The target was gamma-aminobutyric acid receptor-associated protein-like 1 (GABARAPL1), a ubiquitin-like protein involved in autophagy. Its binding site combined an exposed strand edge with flanking helices, presenting hydrophobic side chains within a largely basic rim.

Target sequence: MKFQYKEDHPFEYRKKEGEKIRKKYPDRVPVIVEKAPKARVPDLDKRKYLVPSDLTVGQFYFLIRKRIHLRPEDALFFFVNNTIPPTSATMGQLYEDNREEDYFLYVAYSDESVYGK

Starting 69-residue minibinder: DDEKDEIYSKLFKIMVKLYKKYEKEGKISAKKMDLLEQILINLMQSPFDVTEKDEKKLIKLIKAFIKEQ

The binder met this site mainly through its first two helices and the loop after the second, and it served as the first baseline. All structures and binding outcomes described here were predicted by a computer model, and none was measured.

## Position 49: D to R

Once D to R at position 49 was in the sequence, predicted affinity was essentially unchanged, and the baseline stood. The backbone of this loop residue had hydrogen-bonded to target K46, whereas the arginine only grazed that lysine, suggesting that the bond contributed little.

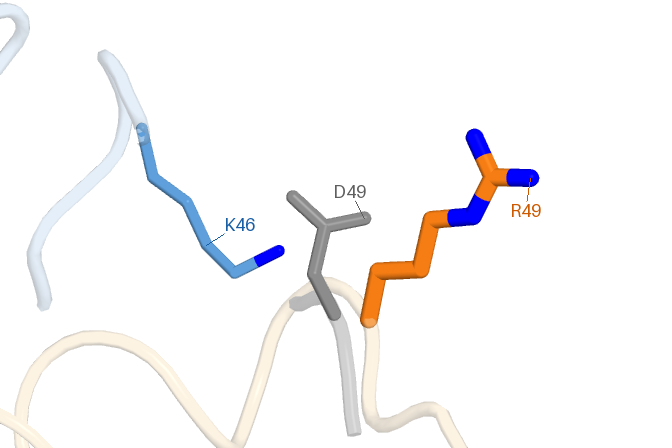
D to R at position 49, with the old side chain in gray, the new in orange and target K46 in blue. Throughout, dashed lines are the polar contacts of just the one model drawn; the text goes by what most predictions agree on, which may be fewer bonds.

## Position 5: D to P

For D to P at position 5, the model expected binding to fall, and the mutant was discarded. In helix 1, the aspartate had formed a salt bridge with target K24; proline made only glancing contact with K24 and Y25. Both the lost charge pair and proline's poor fit in helices may have contributed.

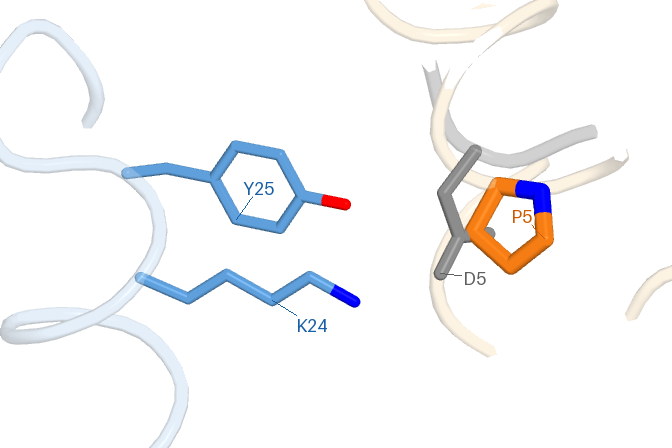
D to P at position 5, beside target K24 and Y25.

## Position 48: F to L

F to L at position 48 was predicted to make little difference and was not kept. The loop phenylalanine had rested against target I21, K48, Y49 and L50, while leucine scarcely reached target K20. The contacts did not explain why losing so much packing was tolerated.

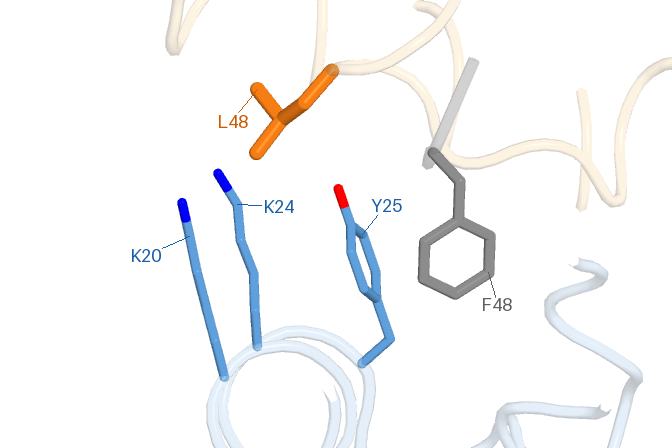
F to L at position 48, with the old binder overlaid on the new pose near target K20, K24 and Y25.

## Position 23: E to L

With E to L at position 23 in place, predicted affinity was higher, and this mutant became the baseline. The helix 1 glutamate had both hydrogen-bonded to and lain against target Q59; leucine kept only the packing. A nonpolar side chain may have covered this spot at a lower cost in shedding water, and leucine is also well suited to helices.

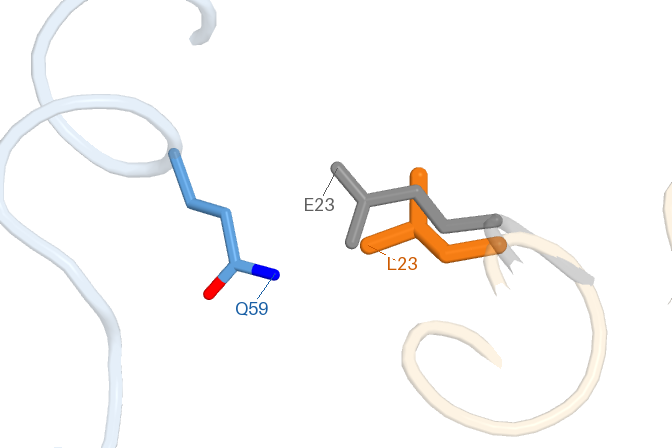
E to L at position 23, beside target Q59.

## Position 45: Q to E

For Q to E at position 45, the model expected binding to hold, so glutamine stayed. The loop residue retained its contacts with target K46 and Y49, while its hydrogen bond to target R67 became a salt bridge. The cost of partly burying a charge may have offset the added attraction.

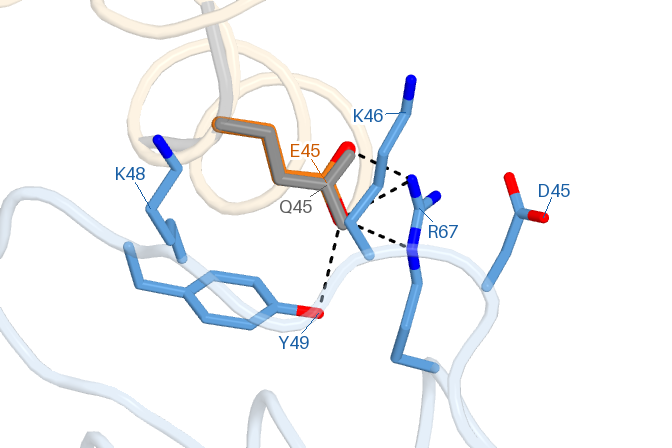
Q to E at position 45, among target K46, Y49 and R67.

## Position 44: M to Y

M to Y at position 44 was predicted to be a large setback and was rejected. From helix 2, methionine had nestled against target Y49, L50 and F60. Tyrosine preserved the backbone hydrogen bond to L50 but lay against target V51, P52, L55 and L63 instead. Its rigid, polar-tipped ring probably could not fit where the flexible methionine had reached.

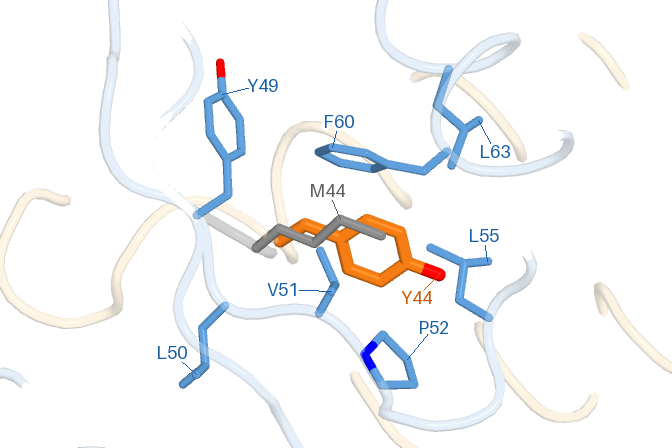
M to Y at position 44, with target Y49, L50, P52, L55, F60 and L63.

## Position 41: I to L

Once I to L at position 41 was introduced, computed affinity stayed about level, and isoleucine was retained. This helix 2 residue had contacted target Y49 and R67; leucine kept both and added target L63. The site appeared to accept either aliphatic shape.

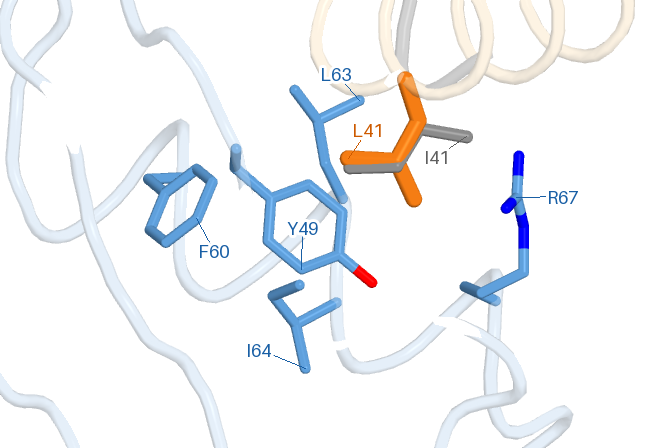
I to L at position 41, near target Y49, L63 and R67.

## Position 34: D to E

For D to E at position 34, the model expected similar binding, leaving the baseline in place. The helix 2 aspartate had paired with target K66, but the longer glutamate found no lasting partner. That salt bridge therefore seemed dispensable.

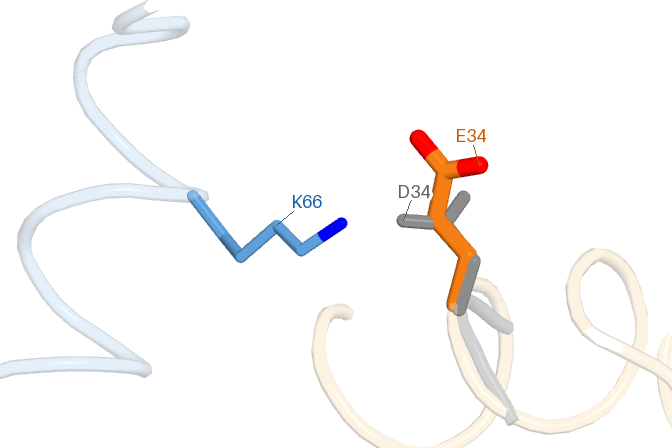
D to E at position 34, beside target K66.

## Position 54: D to E

D to E at position 54 was likely neutral, according to the model, and was not adopted. Either acid reached from helix 3 to form a salt bridge with target K46, consistent with a charge pair that tolerated extra length.

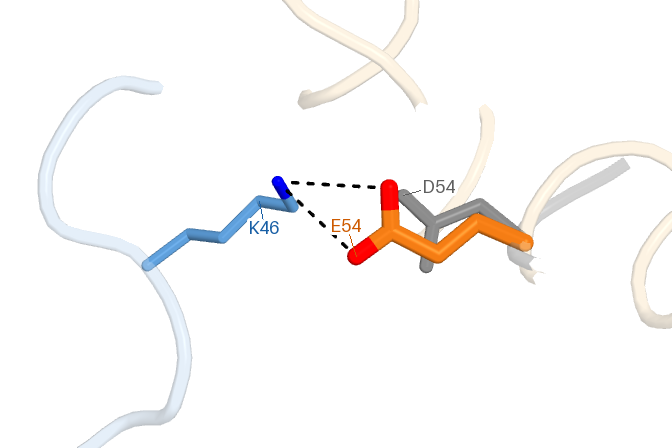
D to E at binder position 54, beside target K46.

## Position 41: I to S

With I to S at position 41 in the sequence, predicted affinity was lower, and the change was dropped. Serine still touched target R67 and made a backbone hydrogen bond to it, but lost isoleucine's contact with target Y49. A small polar side chain probably left this hydrophobic patch poorly covered.

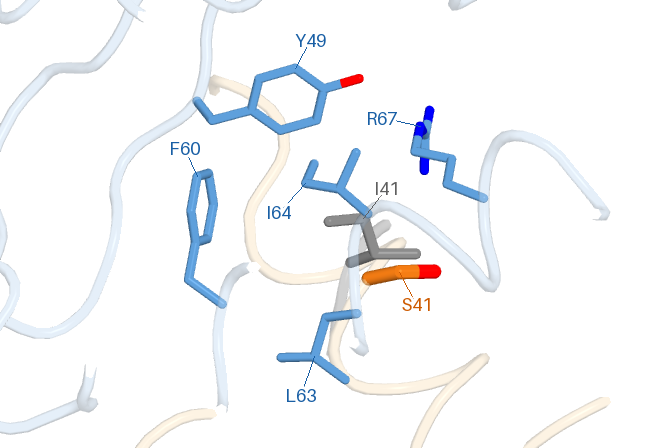
I to S at position 41, near target Y49, L63 and R67.

## Position 34: D to Y

For D to Y at position 34, binding was expected to hold, and aspartate remained. Tyrosine leaned against target K66 in place of the salt bridge, again suggesting that this position did not require a charge.

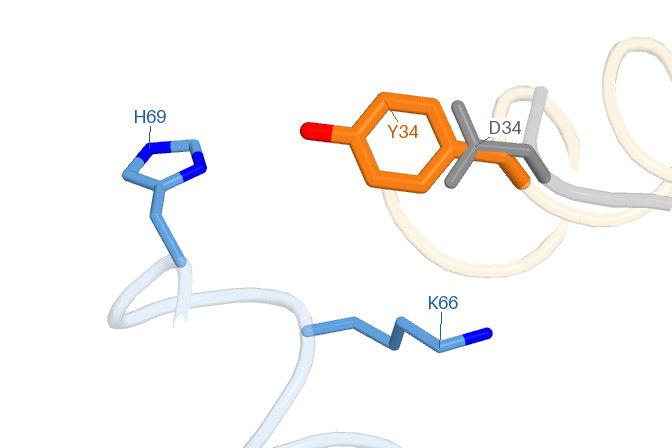
D to Y at position 34, beside target K66 and H69.

## Position 12: F to V

F to V at position 12 was predicted to be an even trade and was not carried forward. In helix 1, phenylalanine had spanned target R28 and P52, whereas valine reached only R28. The aromatic ring was apparently not essential.

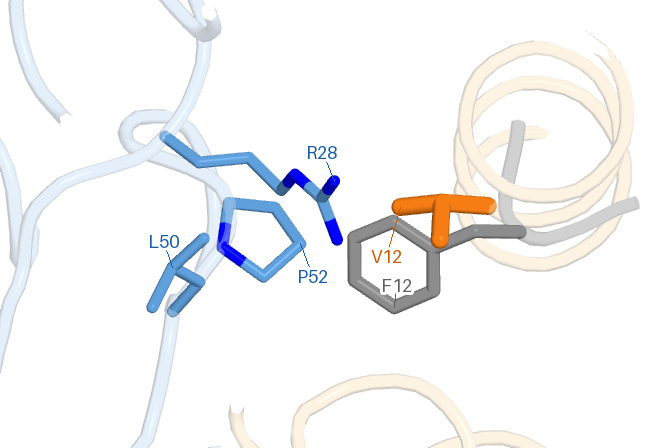
F to V at position 12, with target R28, L50 and P52.

## Position 41: I to Q

Once I to Q at position 41 was made, predicted affinity was far lower, and the mutant was rejected. Glutamine hydrogen-bonded to the backbone of target L63 and lay against L63 and R67 but, like serine, lost target Y49. The new bonding presumably could not repay the cost of placing an amide in nonpolar surroundings.

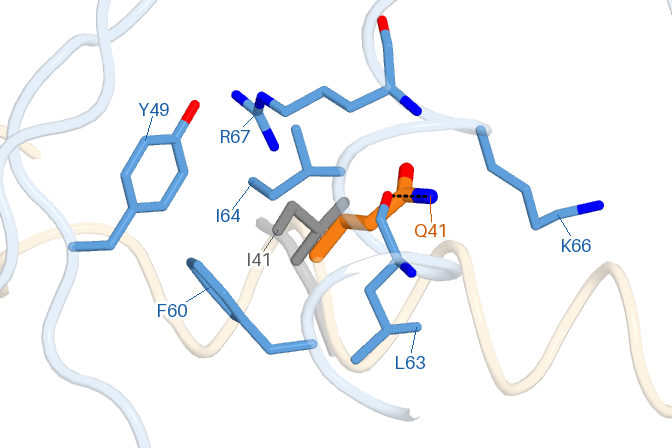
I to Q at position 41, among target Y49, L63, K66 and R67.

## Position 41: I to F

For I to F at position 41, the model expected little movement in binding, and the baseline stood. The ring kept target Y49 and R67 and added L63 and I64, so hydrophobic character seemed to matter more than exact shape. Binder M44 lost contact with target Y49 and L50 here, as it had in the serine and glutamine mutants, so that shift alone could not explain their decline.

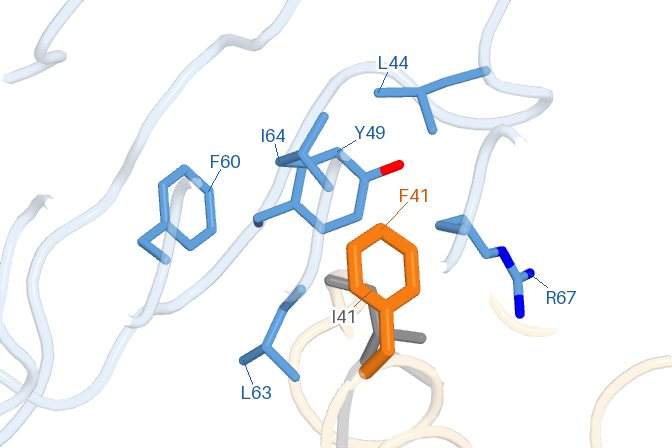
I to F at position 41, among target Y49, L63, I64 and R67.

## Position 42: N to Q

N to Q at position 42 was modelled as roughly neutral and was not retained. Both amides hydrogen-bonded from helix 2 to target R67, and the longer reach brought no evident benefit.

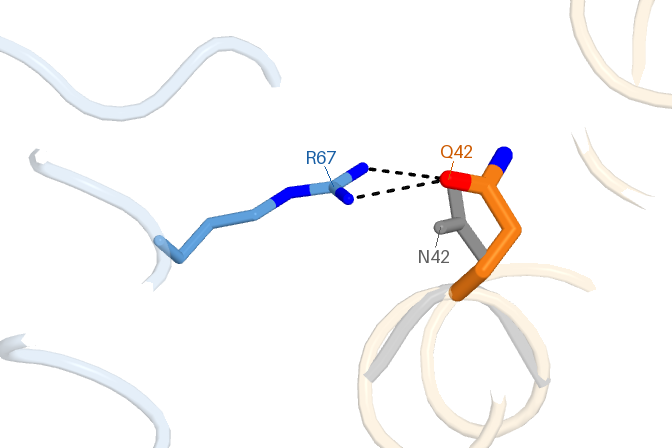
N to Q at position 42, beside target R67.

## Position 12: F to L

With F to L at position 12 in place, predicted affinity was higher, and the change was kept. Unlike valine, leucine preserved phenylalanine's contacts with both target R28 and P52. Nearby, binder K13 gained a salt bridge to target D27 and binder D5 engaged target Y25, although binder Y19 and M44 lost some packing. Leucine may have let helix 1 settle more favorably, but the contacts did not establish a cause.

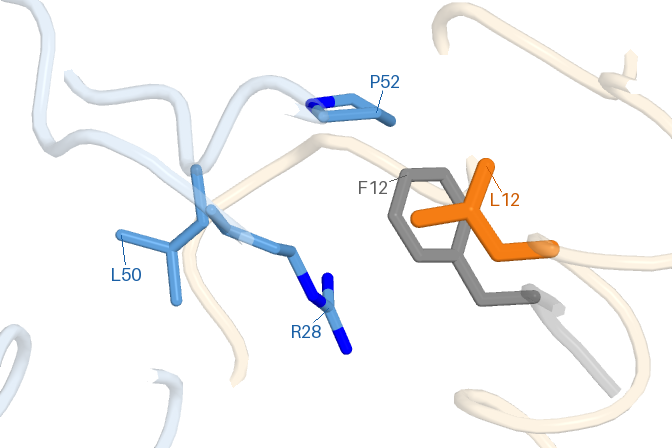
F to L at position 12, with target R28, L50 and P52.

## The resulting design and the target's preferences

The best design combined E to L at position 23 with F to L at position 12. It was predicted to bind far better than the starting design, with a confidently modelled interface.

Final sequence: DDEKDEIYSKLLKIMVKLYKKYLKEGKISAKKMDLLEQILINLMQSPFDVTEKDEKKLIKLIKAFIKEQ

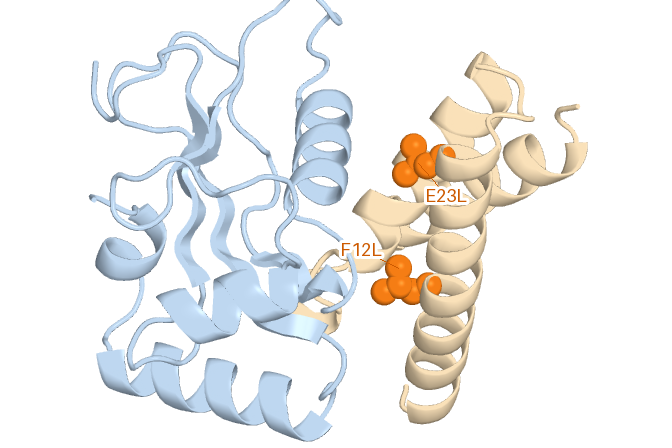
The final complex, with the target in pale blue, the binder in pale orange and the changed side chains as orange spheres.

The predictions favored a hydrophobic center on binder helix 2. At position 41, isoleucine, leucine or phenylalanine served against target Y49 and R67. At position 44, methionine supplied a flexible side chain near target F60 and a backbone bond to target L50. On helix 1, leucine was preferred both at position 12, against target R28 and P52, and at position 23, against target Q59.

Around this center, binder acids faced target lysines, although the charge at position 34 and the aspartate at 49 were replaceable, as was the ring at 48. The predictions argued against polar side chains at 41, tyrosine at 44 and proline in place of the aspartate at 5.